User: How does a nanobody grip a site that mixes a greasy helix face with exposed, polar backbone? The target is a Hotdog family 3-hydroxylacyl-ACP dehydratase from Gammaproteobacteria.

Target sequence: MTHADLQQLLPHRNSALWLHSIGDHDENSIRGCCRADCLQQLHEPAPLMLFEAAAQLCAAHGALYAGNTAIKAAHIGKVSGVRLHAPLQPGTELLQLQATRLGHSPHSALYSFDIRQQQQPLLDGQLLVVLSHA

Starting nanobody: QVQLVESGGGLVQPGGSLRLSCVDSRSNSNPLVSNWYRQAPGKERELVAALIGGGFTLYADSVKGRFTISRDNAKNTVYLQMRDLKPEDTAVYYCNLLTRKRRRGGPWGQGTQVTVSS

A model of the two together, with the target as the first chain:
Amino acid sequence: MTHADLQQLLPHRNSALWLHSIGDHDENSIRGCCRADCLQQLHEPAPLMLFEAAAQLCAAHGALYAGNTAIKAAHIGKVSGVRLHAPLQPGTELLQLQATRLGHSPHSALYSFDIRQQQQPLLDGQLLVVLSHA
Amino acid sequence: QVQLVESGGGLVQPGGSLRLSCVDSRSNSNPLVSNWYRQAPGKERELVAALIGGGFTLYADSVKGRFTISRDNAKNTVYLQMRDLKPEDTAVYYCNLLTRKRRRGGPWGQGTQVTVSS
Repeated sequence: MTHADLQQLLPHRNSALWLHSIGDHDENSIRGCCRADCLQQLHEPAPLMLFEAAAQLCAAHGALYAGNTAIKAAHIGKVSGVRLHAPLQPGTELLQLQATRLGHSPHSALYSFDIRQQQQPLLDGQLLVVLSHA
Repeated sequence: QVQLVESGGGLVQPGGSLRLSCVDSRSNSNPLVSNWYRQAPGKERELVAALIGGGFTLYADSVKGRFTISRDNAKNTVYLQMRDLKPEDTAVYYCNLLTRKRRRGGPWGQGTQVTVSS
């Protein structure tokens, strides 16, 4: 599976929220959660689609720590290095999300992210978030 | 020292509308991420709407098309406009306003009760 392949799997998003919560943050990191069952609403769920929750968390971090005053929009510019470490176990538990900012510019930020189920690695990768300003 | 005050809840019939308000009474900073959560009896608190930056909005699938999150900077107030309310929307609603400060978790207010029943 390539980076380009994963980008082509991104469905059109209609402001759909994947996050269950947005938690602690600092200049270079942010945590949050999504429900393990968030994929059940898709016709063909793939655990790789959980990167969408990570992307939304990264967008929130970008809004908090962008160098400019206000962002108008955020979107995924690139997804890379995505690895699925285990099958998603069924349950109502929250998945733990963490993202770390690796680098940034006024209009973009690169993040590594990881998603864990019961403290066990589930999915990780990198996301480039593009920030539009007013 | 952040004190969030939610208001605007009440008892309403199915199909009705309510507008919730959230004010940080101790701060004049504009929030950079504004969130509305809800918690129904016996359930976990869940994020239902987020306003990221000045215009990037996200909604839980269960409320999409019926709820609108917005902010009035002049009044330093975040709103949740709820339309076409359903019994399953019954919950205590909480706002959560994030700024650049280094804090673990955001503060929670007392919330505002929304009850939808005939």

Reply: It has to cover nonpolar surface while replacing the hydrogen bonds that buried polar groups would make with water. All structures and binding effects here are computed, and would take experiments to confirm. Numbering runs sequentially along each chain, without an antibody scheme. Mutations are always in the binder, and the residues they contact are the target's.

User: What happens with Val33Phe, Thr57Ser and Arg104Glu?

Reply: Val33 in CDR1 rests on the target's helical Ala60 and Leu64, Thr57 in CDR2 grazes Ser15, and Arg104 in CDR3 forms a salt bridge with Asp24. The variant is a large predicted loss, with no reliable binding mode. A ring crowding the helix or a carboxylate facing Asp24 could be responsible.

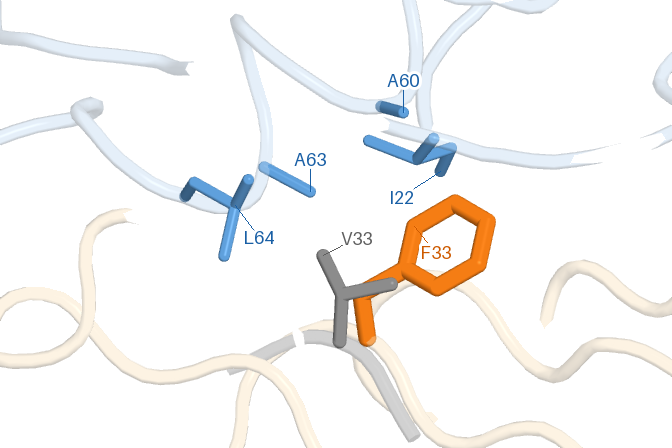
Val33Phe near target Ile22, Ala60, Ala63 and Leu64, with the old side chain gray, the new one orange and target residues blue. These views use one predicted model apiece and draw its polar contacts as dashes; the discussion ignores those that don't recur across predictions.

User: What about Leu32His with Thr99Phe?

Reply: Leu32 in CDR1 lies against target Leu64, while Thr99 in CDR3 skims His25 and Leu64. The pair is computed to be favorable and becomes the working design. His32 packs against Ala63 and Leu64 and hydrogen-bonds to the Ala63 backbone, Phe99 stays peripheral, and the binder's framework Leu47 extends its packing across Leu19, His20 and Ser21. These added contacts may explain the gain, though neither mutation is isolated.

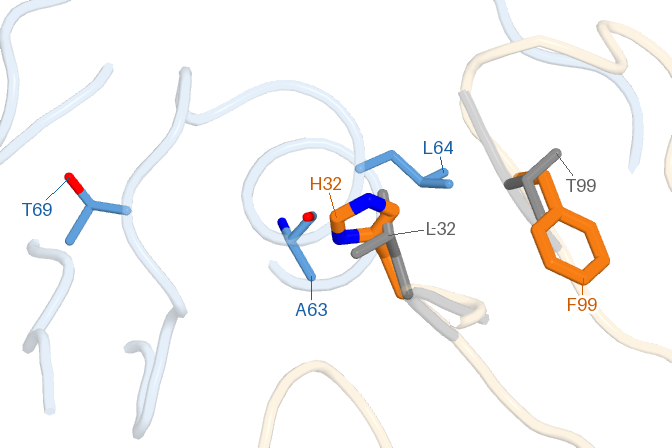
Leu32His and Thr99Phe with target Ala63, Leu64 and Thr69.

User: And His32Ala, Arg104His and Gly105Ala?

Reply: His32 has the helix contacts just described, while Arg104 and Gly105 now only brush the target around Asp24. This variant is superior by the score, so all three mutations carry forward. Ala32 still packs against Ala63 and Leu64, and His104 and Ala105 make no persistent contact. The binder's Arg100 gains hydrogen bonds to the Ala63 and Ala66 backbone, perhaps because the smaller residue at 32 leaves room.

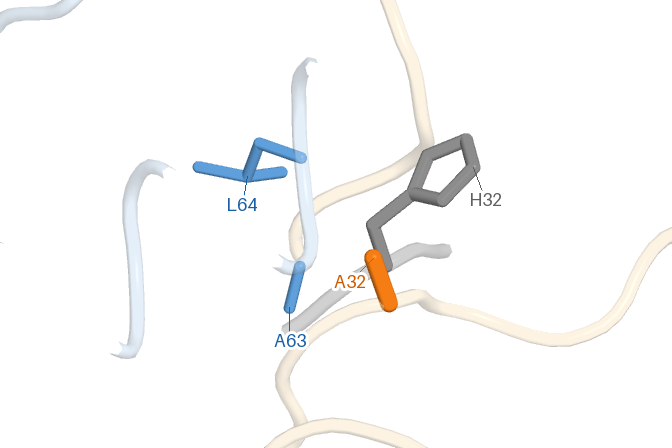
His32Ala beside target Ala63 and Leu64.

User: How do Leu98Trp and Phe99Asn fare?

Reply: In CDR3, Leu98 packs against target Leu64, which Phe99 just reaches. The pair is computed to be strongly unfavorable, and no dependable complex emerges. Tryptophan may not fit the leucine's space, though Asn99 could contribute.

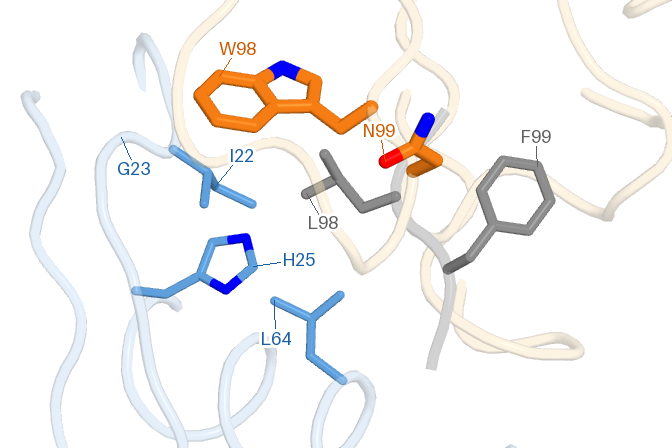
Leu98Trp and Phe99Asn near target Ile22, Gly23, His25 and Leu64.

User: What do Ile52Val and Arg102Ser do?

Reply: Ile52 in CDR2 sits on target Ala60, and Arg102 in CDR3 grazes His25 and Tyr65. The result is a predicted loss. Val52 only skims Ala59, Ala60 and Ala63, so it may be too short to cover these small side chains. A new hydrogen bond from the Ser102 backbone to Tyr65 apparently does not compensate.

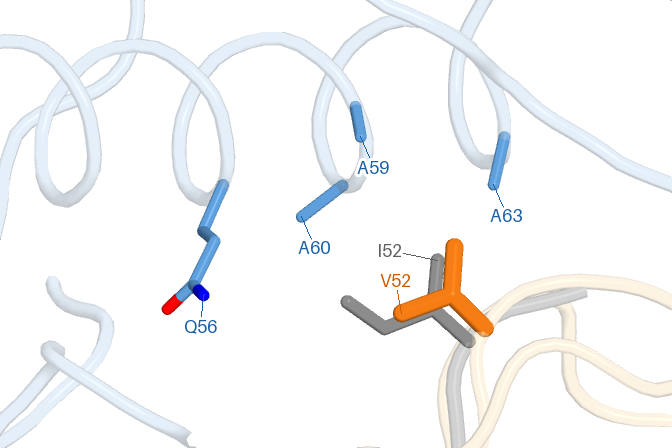
Ile52Val facing target Gln56, Ala59, Ala60 and Ala63.

User: Suppose the mutations are Tyr59Arg and Leu98Val?

Reply: Tyr59 in CDR2 pairs its backbone with that of target Ser15 and Leu17, and Leu98 contacts Leu64. The variant is far inferior by the score and has no trustworthy pose. Arginine could make the same backbone bonds, so the cause may be lost support from the tyrosine ring or valine's shorter reach.

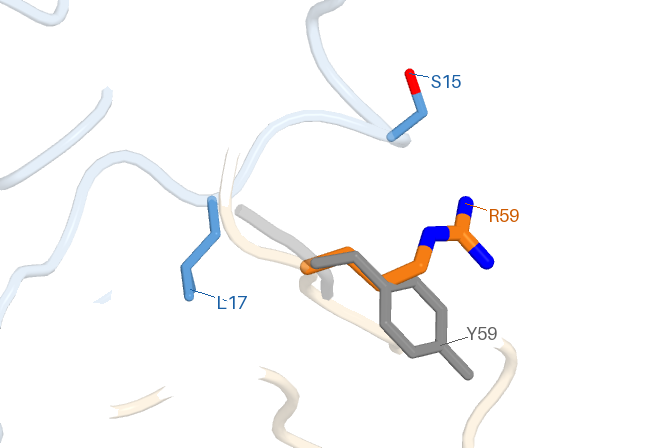
Tyr59Arg alongside target Ser15 and Leu17.

User: What comes of Gly55Asp and Phe99Thr?

Reply: Gly55 in CDR2 lightly touches target Lys72, as Phe99 does Leu64. This is a predicted gain and becomes the working design. Asp55 packs against Lys72, and both it and the binder's Gly54 hydrogen-bond to that lysine, backbone to backbone. The restored Thr99 stays marginal, while Leu98 now packs against Ile22. Better backbone pairing is a plausible reason; no salt bridge to Lys72 appears.

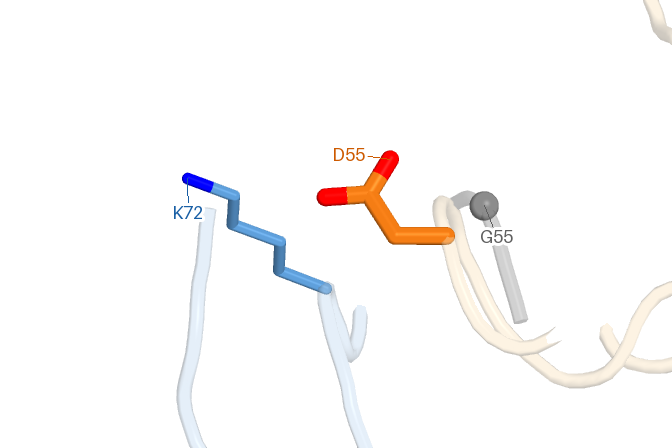
Gly55Asp next to target Lys72.

User: How about Arg100Phe with His104Arg?

Reply: Arg100 hydrogen-bonds to the backbone of target Leu64 and Gly67 and lies against Tyr65. In the working design, His104 now packs against Asp24 and hydrogen-bonds to it. The combination is computed to be unfavorable. Phe100 keeps the Tyr65 contact but loses the hydrogen bonds, which probably outweighs Arg104's salt bridge to Asp24. Arginine suits a helix end, where backbone carbonyls often lack partners.

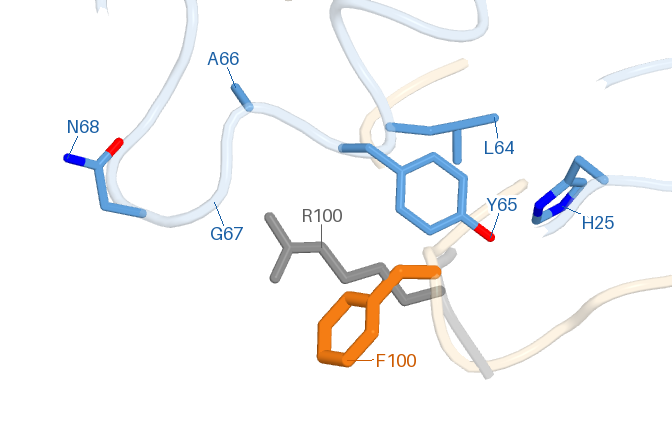
Arg100Phe with target His25 and the stretch from Leu64 to Asn68.

User: What is the effect of Ala50Thr and Phe56Tyr?

Reply: Both are in CDR2, where Ala50 grazes target Leu17 and Phe56 rests on Ala59. The score is essentially unchanged, and the working design stays. Thr50 remains marginal, while Tyr56 covers Ala59 and reaches Ala74. Either ring seems to supply the needed packing.

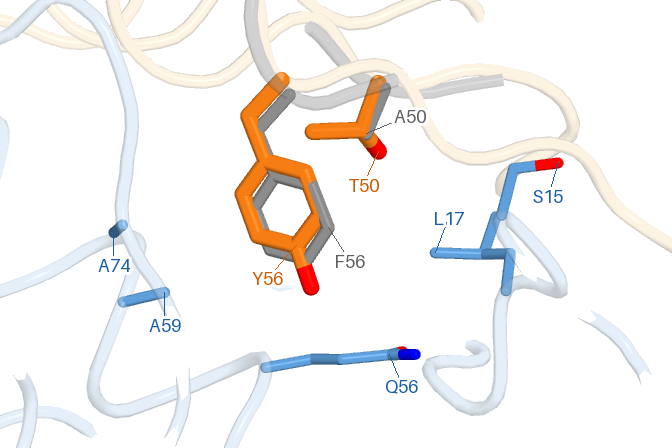
Ala50Thr and Phe56Tyr near target Ser15, Leu17, Gln56, Ala59 and Ala74.

User: And Ile52Leu, Gly53Ile and Asp55Tyr together?

Reply: Ile52 covers target Ala59 and Ala60, Gly53 lies close to Ala63, Ile71 and Lys72, and Asp55 pairs with the Lys72 backbone. A large predicted loss follows. Leu52 keeps its packing, but Ile53 and Tyr55 hardly engage the target, and the backbone bonds to Ile71 and Lys72 disappear. Added bulk may distort the CDR2 turn.

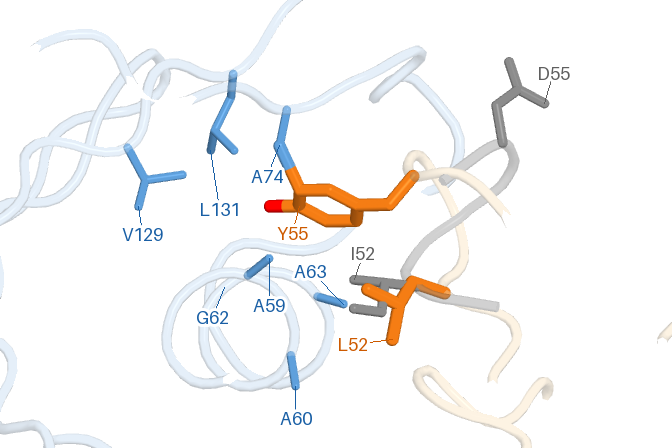
Ile52Leu and Asp55Tyr with target residues including Ala59, Ala60, Ala63 and Ala74.

User: What about Gly53Phe with Arg103Gln?

Reply: Gly53 has only those light contacts, while Arg103 in CDR3 pairs its backbone with target His25 and packs against Asp26. The variant is inferior by the score. Gln103 preserves both interactions, and Phe53 spreads over Ala63 and Ile71 through Ala74, yet the binder's Gly54 and Asp55 lose their backbone bonds. This again suggests that a bulky side chain at 53 disrupts the pairing.

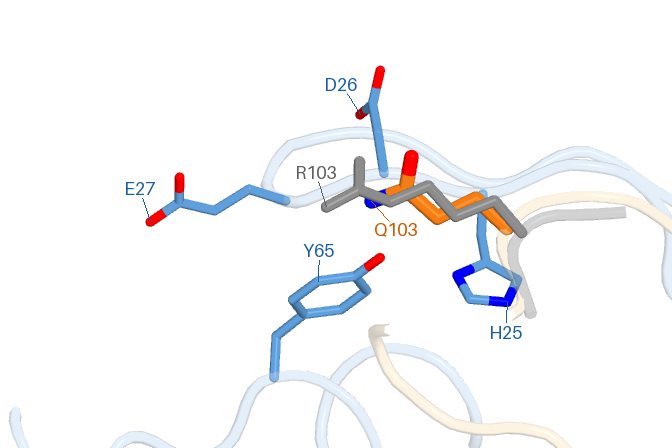
Arg103Gln beside target His25, Asp26, Glu27 and Tyr65.

User: What if Phe56Tyr is combined with His104Arg?

Reply: Phe56 contacts target Ala59, and His104 hydrogen-bonds to Asp24. The prediction is about level, so neither is adopted. Tyr56 keeps the packing, while Arg104 only brushes Asp24. Arginine thus seems tolerable at 104, which points toward Arg100Phe as the cause of the earlier loss.

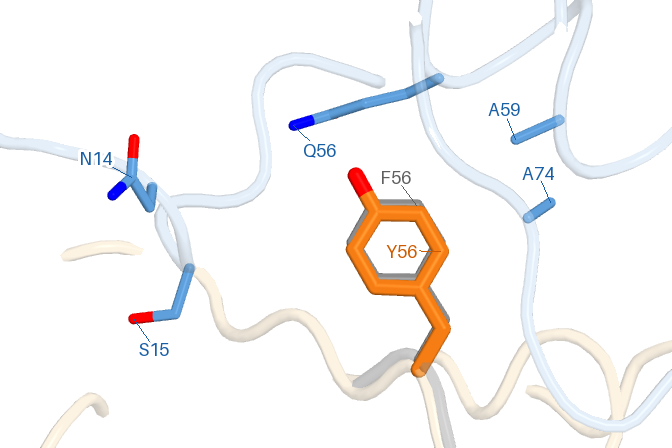
Phe56Tyr near target Asn14, Ser15, Gln56, Ala59 and Ala74.

User: How do Ala32Phe, Arg100Leu and Arg103His turn out?

Reply: Ala32 sits on target Ala63 and Leu64, Arg100 bonds to the backbone at the helix end, and Arg103 contacts His25 and Asp26. The set is computed to be highly unfavorable, leaving no credible pose. Leucine cannot replace arginine's side-chain hydrogen bonds, and Phe32 may crowd the helix, but their effects cannot be separated from that of His103.

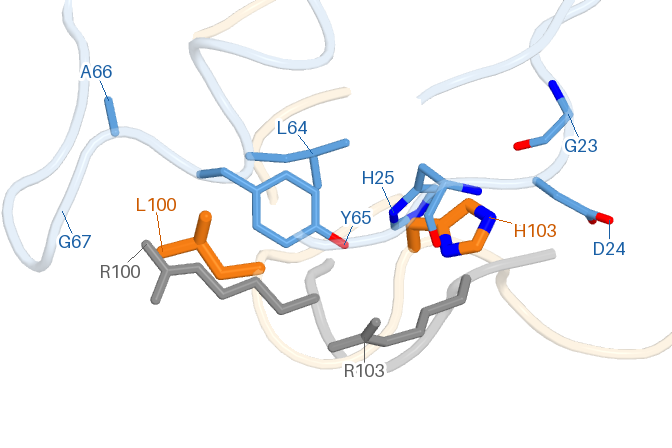
Arg100Leu and Arg103His overlaid on the working design's pose, near target Gly23 to His25 and Leu64 to Gly67.

User: What do Leu98Pro, Arg102Gly and His104Asp give?

Reply: Leu98 packs against target Ile22, the Arg102 backbone bonds to His25, and His104 engages Asp24. They give a large predicted loss. The binder shifts, Pro98 and Asp104 have no lasting contact, and Gly102 pairs with the Asp24 backbone instead. Proline may distort the base of CDR3, and Asp24 may repel the new aspartate.

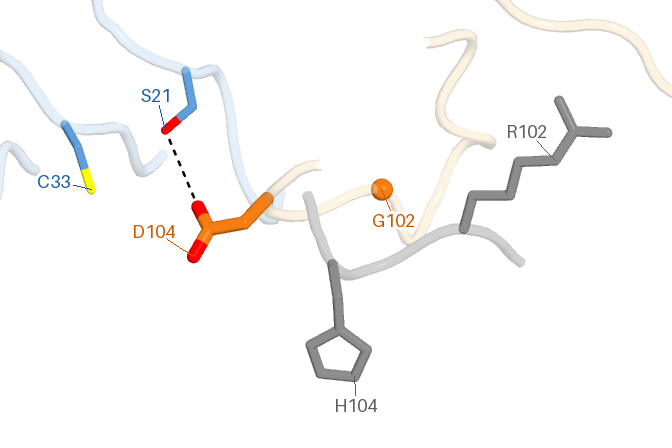
Arg102Gly and His104Asp with the earlier binder superimposed, showing target Ser21 and Cys33.

User: And Leu58Gln with Leu98Tyr?

Reply: Leu58 in CDR2 nestles against target Ser15, Leu17 and Gln56, and Leu98 against Ile22. By the score, this variant is markedly inferior. It docks differently, with Gln58 hydrogen-bonding to the target's Ser105 and Ser108, and Tyr98 contacting the target's Gly103 and His104. Losing both leucines probably removes nonpolar packing that holds the original orientation.

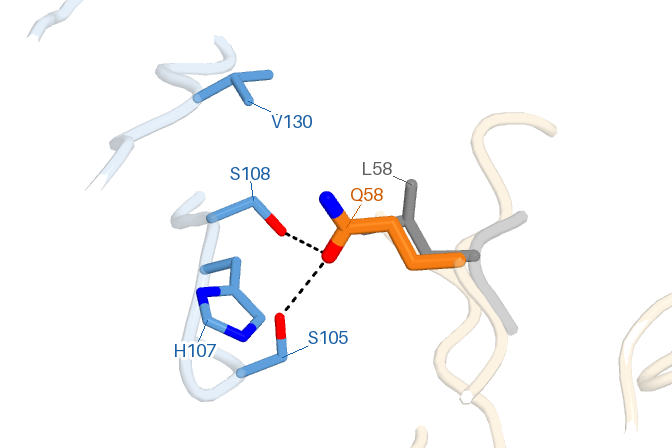
Leu58Gln with the earlier binder superimposed, near target Ser105, His107, Ser108 and Val130.

User: What happens with Val33Thr, Thr57Met and Leu58Thr?

Reply: Val33 rests on target Ala60, Thr57 skims Ser15, and Leu58 spans Ser15, Leu17 and Gln56. The predicted loss is large. Thr33 only grazes Ala60, Met57 stays peripheral, and Thr58 packs against Leu17 alone. CDR2 also loses backbone bonds to Ile71 and Lys72, suggesting that the more polar threonines seat the binder less snugly.

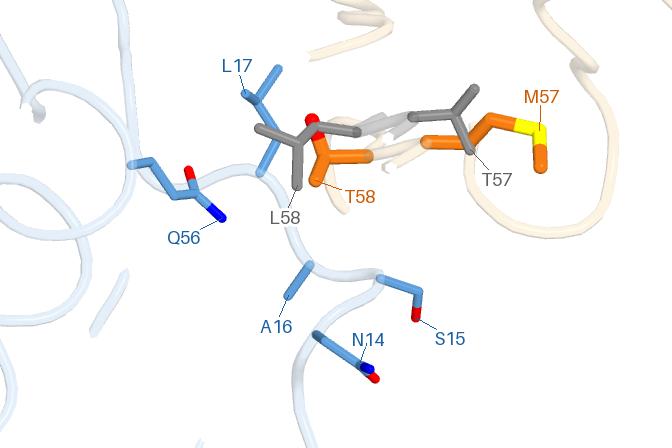
Thr57Met and Leu58Thr facing target Asn14 to Leu17 and Gln56.

User: How about Ala32Pro and Arg102Thr?

Reply: Ala32 contacts target Ala63 and Leu64, and Arg102 bonds to His25 through its backbone. The pair is computed to be roughly neutral and is not kept. Pro32 and Thr102 preserve those contacts, probably because proline is compact and nonpolar, and the His25 bond needs no arginine side chain.

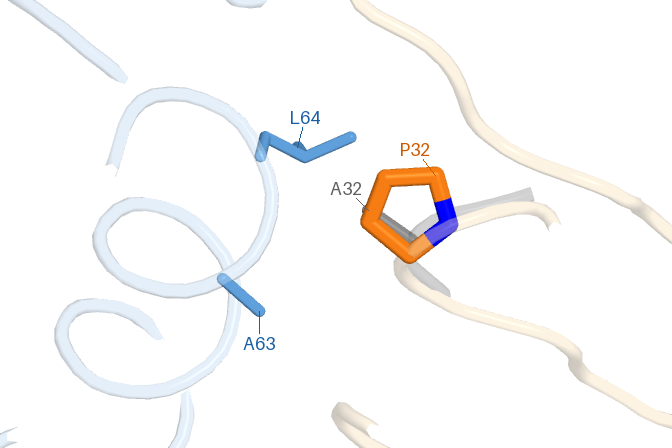
Ala32Pro against target Ala63 and Leu64.

User: Which design is best overall?

Reply: It is the working design reached with Gly55Asp and Phe99Thr. It differs from the start by Leu32Ala, Gly55Asp, Arg104His and Gly105Ala, is far superior by the score, and has a confidently predicted interface.

Final nanobody: QVQLVESGGGLVQPGGSLRLSCVDSRSNSNPAVSNWYRQAPGKERELVAALIGGDFTLYADSVKGRFTISRDNAKNTVYLQMRDLKPEDTAVYYCNLLTRKRRHAGPWGQGTQVTVSS

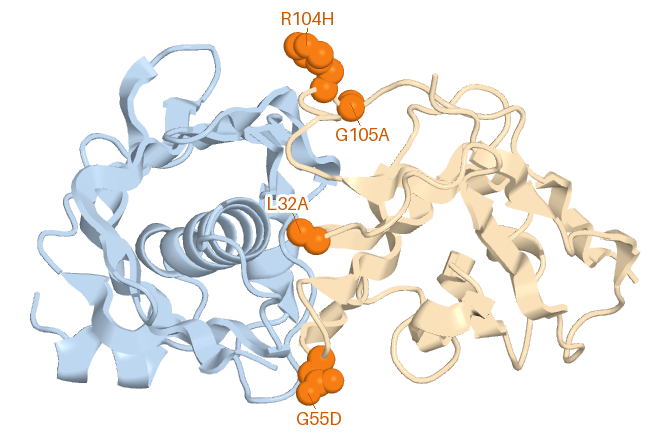
The whole final complex, with the target pale blue, the binder pale orange and side chains that differ from the start as orange spheres.

User: What does this target want from a binder?

Reply: The predictions favor close-fitting nonpolar side chains surrounded by hydrogen bonds to the target's backbone, though the mutations come in groups, so each preference is an inference.

Against the target helix, they favor compact alanine or proline at binder position 32, along with Val33, Ile52 and phenylalanine or tyrosine at 56. Leu58 covers the target's Leu17 and Leu98 its Ile22, and every variant replacing either is a large predicted loss.

Among polar contacts, they favor the binder's Gly53, Gly54 and Asp55 turn for pairing with target Ile71 and Lys72, and its Arg100 for bonding at the helix end. The binder's Tyr37, Arg45, Leu47 and Tyr59 hold the target backbone from Leu17 to Ile22, while positions 102 and 103 meet His25 through their own backbone. Histidine or arginine suits 104, opposite target Asp24.

The predictions weigh against bulk at binder positions 33, 53 and 98, polar replacements at 33 and 58, nonpolar ones at 100 and acidic ones at 104, and against extra packing that costs backbone hydrogen bonds.